Biochemist: The target is a JAB domain-containing protein from Gammaproteobacteria.

Target sequence: MNYILNVHTSRSNVCAGTINAAPVYPREVVRRALLHNAAAVILSHNHPSGDPEPSGADTRITDELQQALALVDVRLLDHFVVGEGRPVSFAERGLLSPPQPRLFG

Starting nanobody, numbered sequentially along the chain: QVQLVESGGGLVQAGGSLRLSCAASGSWSDVYLLGWYRQAPGKQRELVAVILSDGDTRYADSVEGRSTISSDNAKNTVYLQLSSLKPEDTAVYYCNAVQMPDGPSLIKNLYWGQGTQVTVSS

Co-folded model of the target and the binder:
């Protein structure tokens, strides 16, 4: 499973970056977001099966990554699952939550 | 269990400086992220500064250039030096510690302190 980290900085620069990490480690995602001075990130990964339907594991890691990124003031804009055909967007499916006040109190 | 205790808050005149400290008791292993956050009455808690175990830092735009976060791992303590303080810096400041083990696991534990009041008078 490959995760592609697209980076958008707060200075209105749009940077497309790729993190080839399998497995994806939360520390590494946070570190790379800070290395790129990101204000926001987009994740994507592929399913070798070709089925782009998000798994329960995909949803769980996405939520935990969003929480970790919020602690460093980086917004997770979306997560795409790439298979055959059109990628599936977590945001379009309502699978992304806004950063929740529970992390901050 | 980890407990976090902030100290160093108080009343300070605009333009002054403070050093906030956050001491931890208990297990410190796997602590990856240390941070300072602040909350003014009626507002959401917001990031002030964070430091990762590798030394990488991030600062909120509102305090960049006026603040320094650092850690002393031997004492399990994180510091926030604030300078050129403004009335809008008035808030309760909270420290935070996050245990994130290396590997596929995400957040192991998340700890917050009880806060220390900083009041900046004009």
């Amino acid at each position: 499973m490959n995760y592609i980290l697209n980076v958008h900085t707060s200075r209105s620069n749009v940077c497309a970056g790729t993190i080839n990490a399998a497995p994806v480690y939360p520390r590494e995602v946070v570190r790379r977001a800070l290395l790129h001075n990101a204000a926001a990130v987009i994740l994507s990964h592929n399913h070798p099966s070709g089925d782009p339907e998000p798994s329960g594991a995909d949803t769980r890691i996405t939520d935990e990554l969003q929480q970790a990124l919020a602690l460093v003031d980086v917004r997770l804009l979306d997560h795409f699952v790439v298979g055959e055909g059109r990628p599936v967007s977590f945001a379009e499916r309502g699978l992304l939550s806004p950063p929740q006040p529970r992390l901050f109190g | 269990q980890v407990q976090l205790v902030e100290s160093g808050g108080g009343l300070v005149q605009a333009g002054g400086s403070l050093r906030l400290s956050c001491a931890a008791s208990g297990s410190w292993s796997d602590v990856y992220l240390l941070g300072w956050y602040r909350q003014a009455p009626g507002k959401q808690r917001e990031l002030v500064a964070v430091i990762l175990s590798d030394g990488d830092t991030r600062y909120a735009d509102s305090v960049e250039g006026r603040s320094t976060i650092s850690s002393d791992n031997a004492k399990n303590t994180v510091y926030l030096q604030l300078s050129s303080l403004k009335p809008e810096d008035t808030a309760v400041y909270y420290c935070n510690a996050v245990q994130m083990p290396d590997g596929p696991s995400l957040i192991k534990n998340l700890y917050w302190g009880q806060g220390t009041q900083v009041t900046v008078s004009s």

All structures and binding effects here are computed rather than measured.

The first candidate carries D102P in CDR3. How does it fare?

Structural biologist: It ranks better and becomes the template. The binder's Asp102 only grazes the target's Tyr25 and Arg27, and proline keeps just a light touch on Arg27. Contacts don't explain the gain, though proline may stiffen the loop in a useful shape.

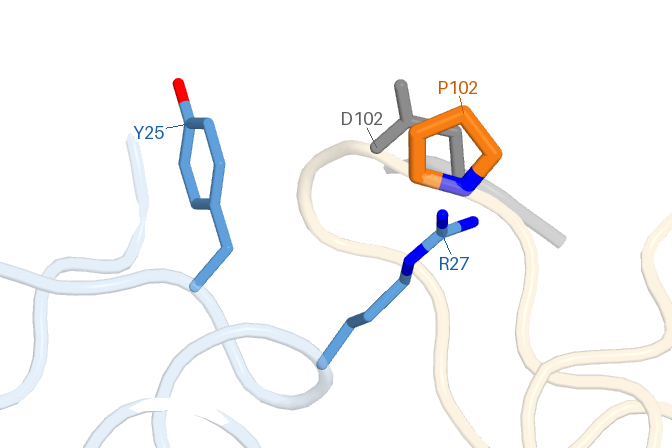
D102P beside the target's Tyr25 and Arg27, with the old side chain gray, the new one orange and target residues blue. Here and below, any dashes link polar atoms that lie close in one sampled model; some don't hold up in repeat predictions, and the text doesn't count them.

Biochemist: What about L52Y+L106M, in CDR2 and CDR3?

Structural biologist: The pair is predicted to be harmful. Leu52 nestles against the target's Val30, Arg31 and Leu34, whereas tyrosine keeps only Arg31. Leu106 meets the target's Ile61 and Glu64, methionine only Glu64. The binder shifts, gaining salt bridges to Arg31 but losing framework contacts with Leu71 and Val72, and its Arg45 nears the like-charged target Arg102. Neither edit can be blamed alone.

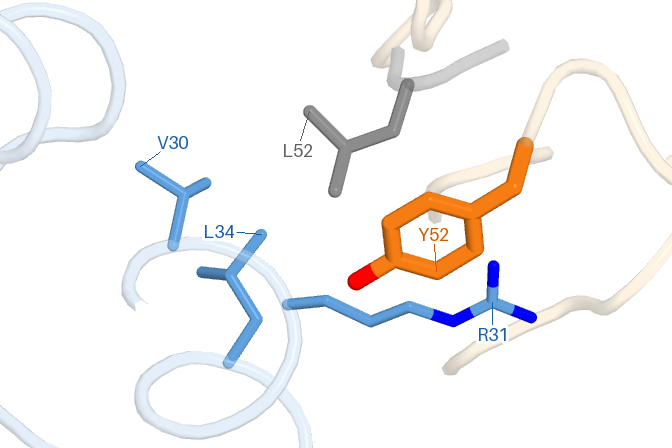
L52Y with the target's Val30, Arg31 and Leu34.

Biochemist: And I107F, in CDR3?

Structural biologist: It ranks worse. Ile107 rests on the target's Ala68, while phenylalanine leaves that contact and merely brushes the target's Glu64 and Arg102. The ring is probably too bulky to settle against the helix there.

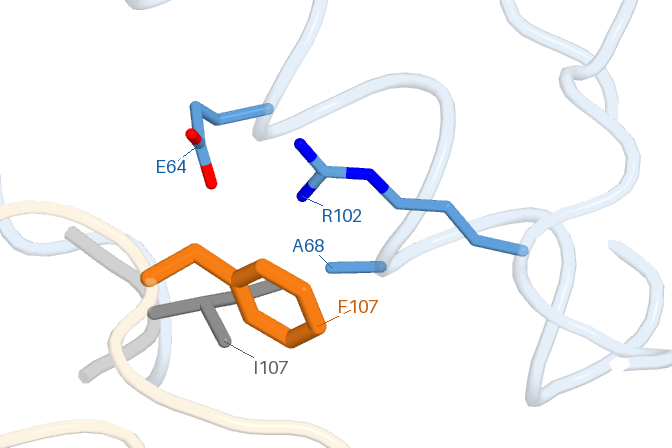
I107F with the target's Glu64, Ala68 and Arg102.

Biochemist: What does Y32D do in CDR1?

Structural biologist: The calculation disfavors it. Tyr32 lies against the target's Arg27, and aspartate keeps that contact and adds a salt bridge. However, backbone hydrogen bonds disappear between the binder's Met100 and Arg27, and between its Arg58 and the target's Asp73. An exposed charge pair apparently cannot replace the ring.

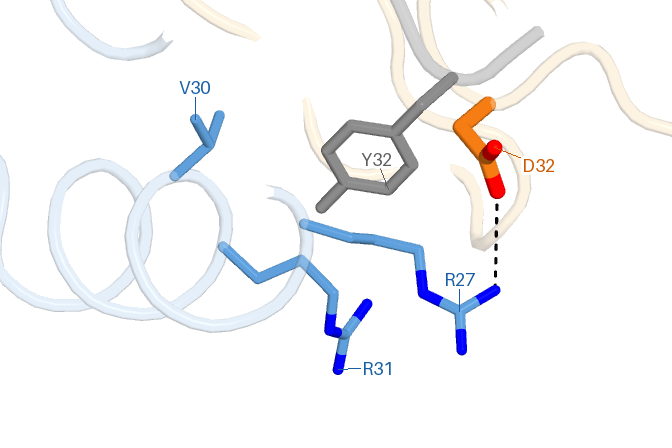
Y32D with the target's Arg27, Val30 and Arg31.

Biochemist: How about Y32T at the same position?

Structural biologist: That ranks much worse. Where tyrosine leans on Arg27, threonine has no contacts I can describe, because the complex cannot be modelled reliably. A short, branched side chain may be a poor substitute for a broad aromatic face.

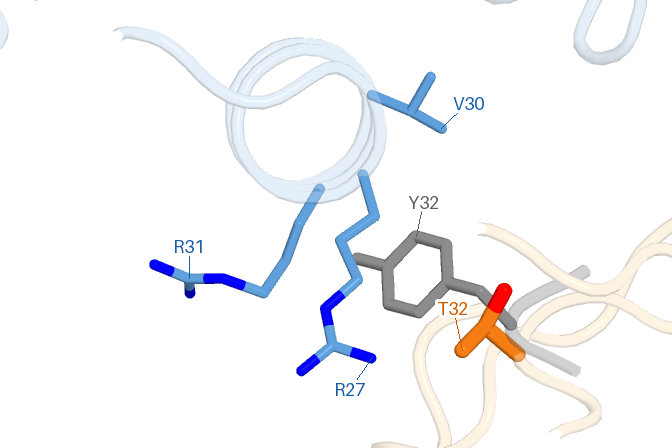
Y32T with the target's Arg27, Val30 and Arg31.

Biochemist: What happens with R58H, in CDR2?

Structural biologist: It is computed to be unfavorable. Arg58 lies along the target's Leu34 and Val72 and hydrogen-bonds to the backbone of Ala38, Val72 and Asp73. Histidine retains only Leu34, and the binder's Leu52 loses the target's Val30. Histidine is probably too short to reach those backbone carbonyls.

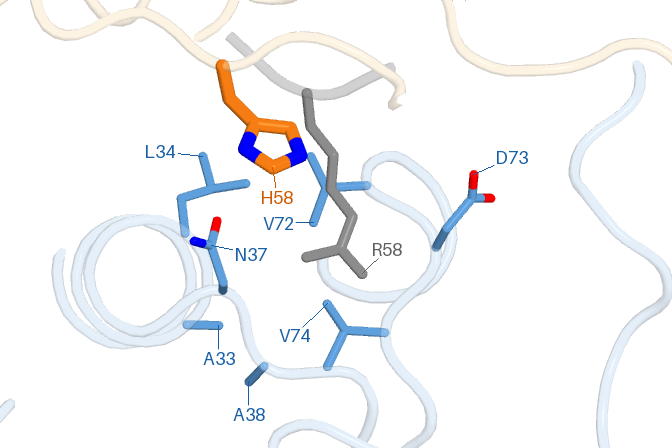
R58H with the target's Leu34, Ala38, Val72 and Asp73.

Biochemist: And its neighbor, with T57V?

Structural biologist: That is predicted to be harmless, but brings no gain, so the template stays. Thr57 only skims the target's Leu34, and the similarly shaped valine makes no lasting contact. This side chain seems to contribute little.

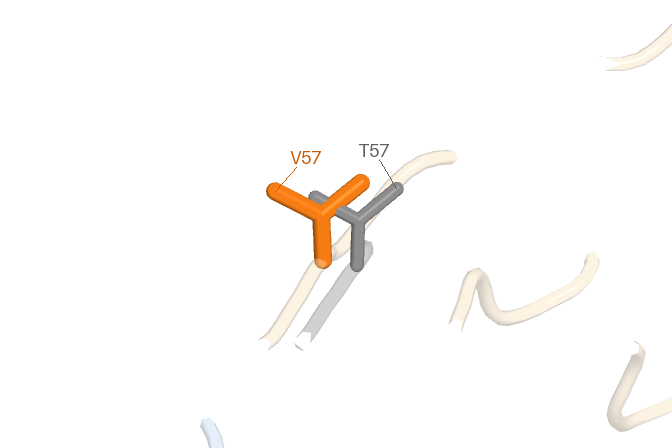
T57V, with no target residue close enough to be drawn.

Biochemist: How does the CDR3 pair P101N+S105V do?

Structural biologist: It is predicted to be very damaging. Pro101 and Ser105 make only glancing contact with the target's Arg27 and Pro26, respectively, and the variant yields no trustworthy model of the complex. Such faint contacts don't explain the drop. Either edit might disturb the loop's shape.

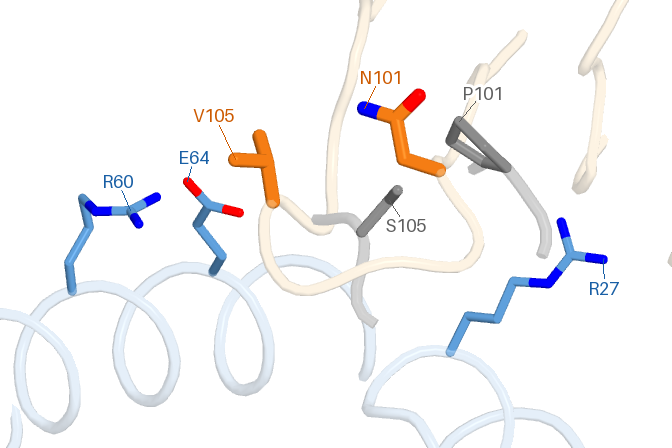
P101N+S105V with the target's Arg27, Arg60 and Glu64.

Biochemist: What about L106I?

Structural biologist: It ranks about the same, and the template is unchanged. Isoleucine keeps leucine's contact with the target's Glu64 but loses Ile61. Meanwhile the binder's Ile107 reaches the target's Gln67, and its Tyr37 and Arg45 reach Leu103. These changes may offset each other, or Ile61 may matter little.

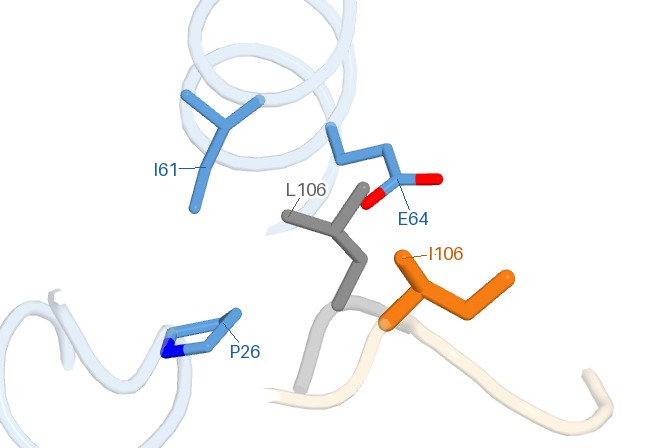
L106I with the target's Pro26, Ile61 and Glu64.

Biochemist: Back in CDR1, what comes of Y32G?

Structural biologist: It ranks worse. With the ring gone, glycine hardly meets the target's Arg27, and the binder's Arg58 loses its hydrogen bond to the Asp73 backbone. New contacts elsewhere with the target's Arg31 and Leu103 don't compensate. Aspartate, threonine and glycine all fall short, suggesting that tyrosine's large, flat surface matters.

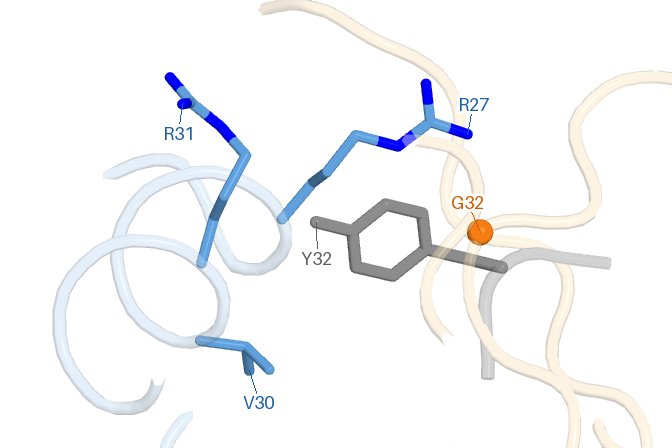
Y32G with the target's Arg27, Val30 and Arg31.

Biochemist: And D54W+R58N, both in CDR2?

Structural biologist: The calculation strongly disfavors them. In the template, Asp54 sits at the fringe of the target's Arg31, while Arg58 bonds to the backbone of Ala38, Val72 and Asp73. The variant cannot be placed on the target with any certainty. Asparagine, like histidine, may lack the reach, but the bulky tryptophan could also be responsible.

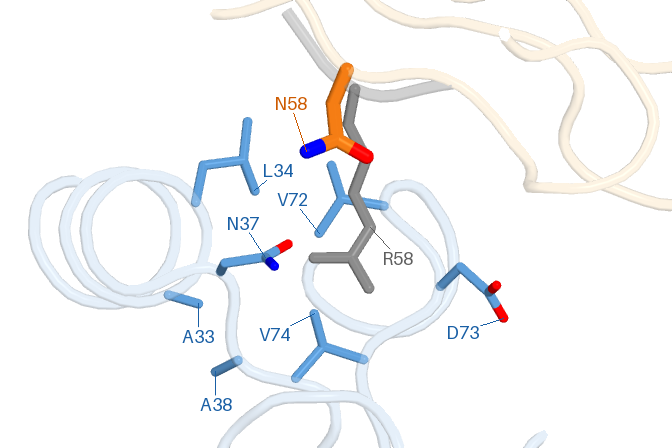
R58N, with the variant laid onto the template's pose, near the target's Leu34, Ala38, Val72 and Asp73.

Biochemist: How does I107T turn out?

Structural biologist: It is predicted to be harmful. Threonine gives up isoleucine's contact with the target's Ala68 and finds no stable replacement. The binder's Met100 picks up Ala68 and its Lys108 forms a salt bridge with the target's Glu64, but that isn't enough. Taken with phenylalanine, this suggests that position 107 suits a medium-sized aliphatic side chain.

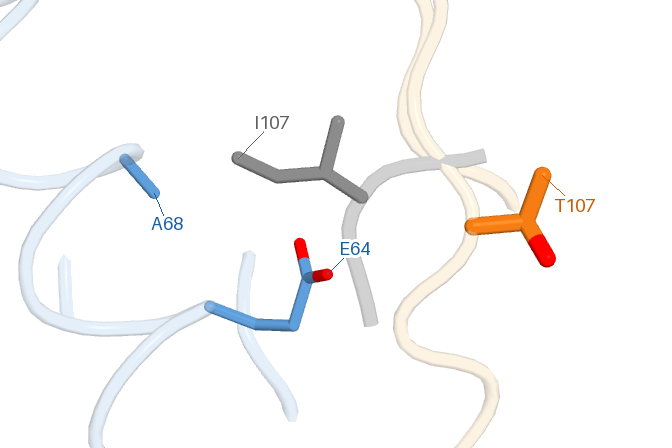
I107T with the target's Glu64 and Ala68.

Biochemist: What does L106G do?

Structural biologist: It is predicted to be advantageous, and this candidate becomes the template. Leucine's packing against the target's Ile61 and Glu64 gives way to a hydrogen bond from the glycine backbone to Glu64. The binder's Ile107 gains the target's Gln67 and Leu71, although its Tyr37 stops leaning on Leu71. Glycine's small size and flexibility probably let the loop settle closer to the helix.

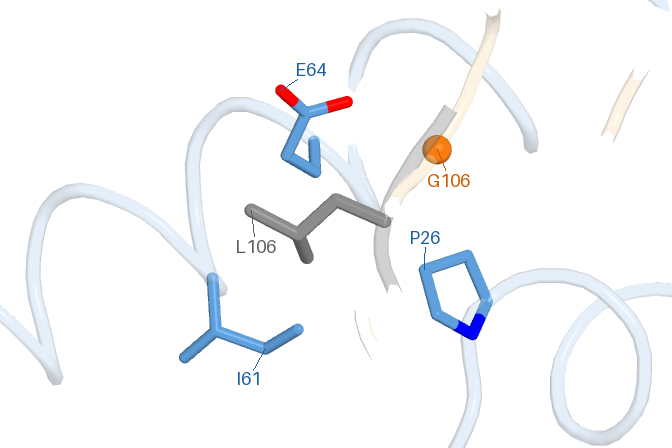
L106G with the target's Pro26, Ile61 and Glu64.

Biochemist: And D56V, in CDR2?

Structural biologist: The calculation favors it, so it joins the template. Asp56 forms a salt bridge with the target's Arg31 in the starting design, but by this stage only grazes it. Valine instead sits against the target's Leu34 and Leu35. Covering those hydrophobic helix residues is likely worth more than a marginal polar contact.

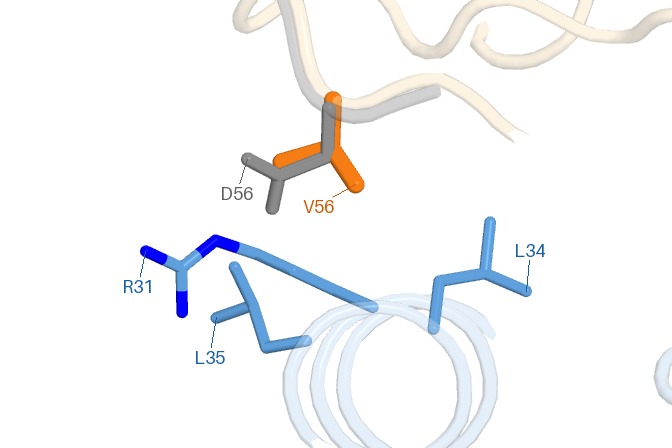
D56V with the target's Arg31, Leu34 and Leu35.

Biochemist: What about R58K+V98L, in CDR2 and CDR3?

Structural biologist: Together they rank better, and both are carried forward. Lysine keeps arginine's contact with the target's Leu34 and its hydrogen bond to the Val72 backbone, but drops those to Ala38 and Asp73. Val98 touches the target's Leu71, and the longer leucine covers Ala68 too. The binder's Ile107 also gains packing and a backbone hydrogen bond with the target's Glu64, and its Leu47 meets Asp73. Fuller hydrophobic packing may explain the gain, but neither edit is tested alone.

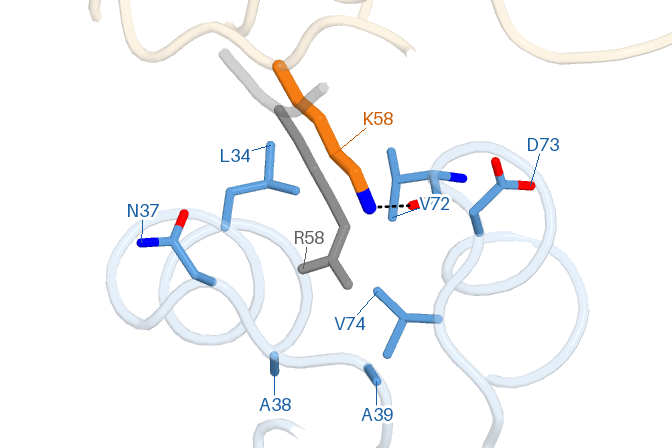
R58K with the target's Leu34, Ala38, Val72 and Asp73.

Biochemist: How does D54N+P104L compare?

Structural biologist: It is computed to be unfavorable. In this template, Asp54 of CDR2 forms a salt bridge with the target's Arg31, which neutral asparagine scarcely contacts. Pro104 of CDR3 fits against the target's Asn2, Tyr3 and Tyr25, while leucine keeps only Tyr25. The binder's Arg45 also loses the target's Phe104, though its Tyr32 gains Val30. Either the lost charge or the poorer fit could account for it.

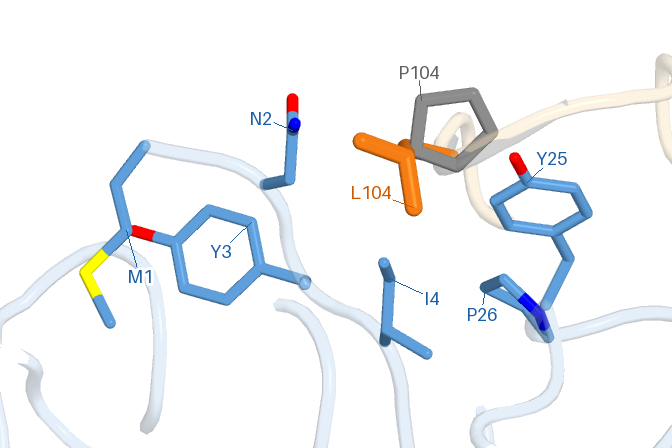
P104L with the target's Asn2, Tyr3 and Tyr25.

Biochemist: And Y32R+D54Q?

Structural biologist: That pair is predicted to be severely damaging. Tyr32 lies against the target's Arg27 and hydrogen-bonds to its backbone, whereas arginine holds no persistent contact. Glutamine reduces the Asp54 salt bridge with Arg31 to a hydrogen bond, and the binder's Pro102 loses Arg27. Both edits make the binder more positive opposite an arginine-rich helix, so repulsion is plausible, though their shares can't be separated.

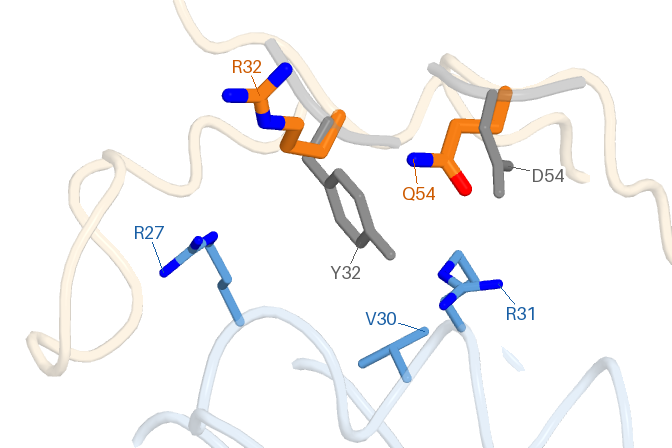
Y32R+D54Q with the target's Arg27, Val30 and Arg31.

Biochemist: Which design ranks best overall?

Structural biologist: The template carrying D56V+R58K+V98L+D102P+L106G. It ranks far better than the start, and its interface is predicted with confidence.

Its sequence is: QVQLVESGGGLVQAGGSLRLSCAASGSWSDVYLLGWYRQAPGKQRELVAVILSDGVTKYADSVEGRSTISSDNAKNTVYLQLSSLKPEDTAVYYCNALQMPPGPSGIKNLYWGQGTQVTVSS

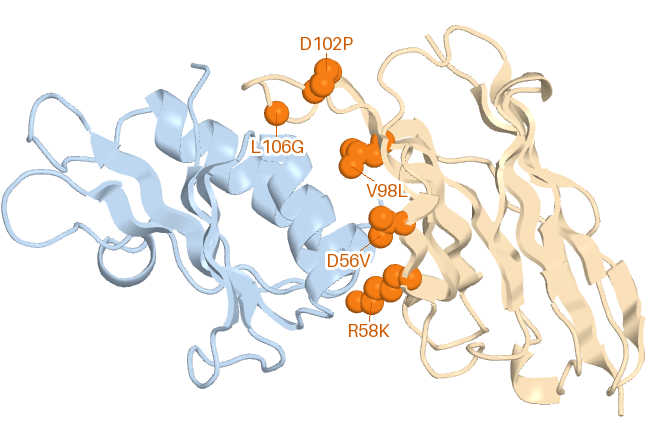
The whole final complex, with the target pale blue, the binder pale orange and the side chains that differ from the start as orange spheres.

Biochemist: So what does this target want from a binder?

Structural biologist: The predictions favor hydrophobic cover for two helices, with polar anchors alongside. On the first, the target's Arg27 takes the binder's Tyr32, Met100 and Pro102, and Leu34 takes Leu52 and Val56, with the valine also covering Leu35. Asp54 supplies a negative charge opposite Arg31, although it is only ever replaced alongside another edit.

On the second helix, the target's Ala68, Leu71 and Val72 are covered by the binder's Leu98 and Leu110, together with framework residues Tyr37, Leu47, Val50 and Trp112. Position 58 appears to need a long hydrogen-bond donor, lysine or arginine, to reach the Val72 backbone. In CDR3, the calculation favors proline at 102, glycine at 106 and isoleucine at 107, with the backbone bonding to the target's Glu64, while Pro104 fits beside the target's Tyr3 and Tyr25.

The predictions argue against replacing Tyr32, shortening the side chain at 58 to histidine, or making 107 aromatic or polar. Paired edits also advise caution about adding positive charge near Arg27 and Arg31 or removing the prolines at 101 and 104. A new salt bridge is no guarantee of a better rank when packing or backbone hydrogen bonds are lost along the way.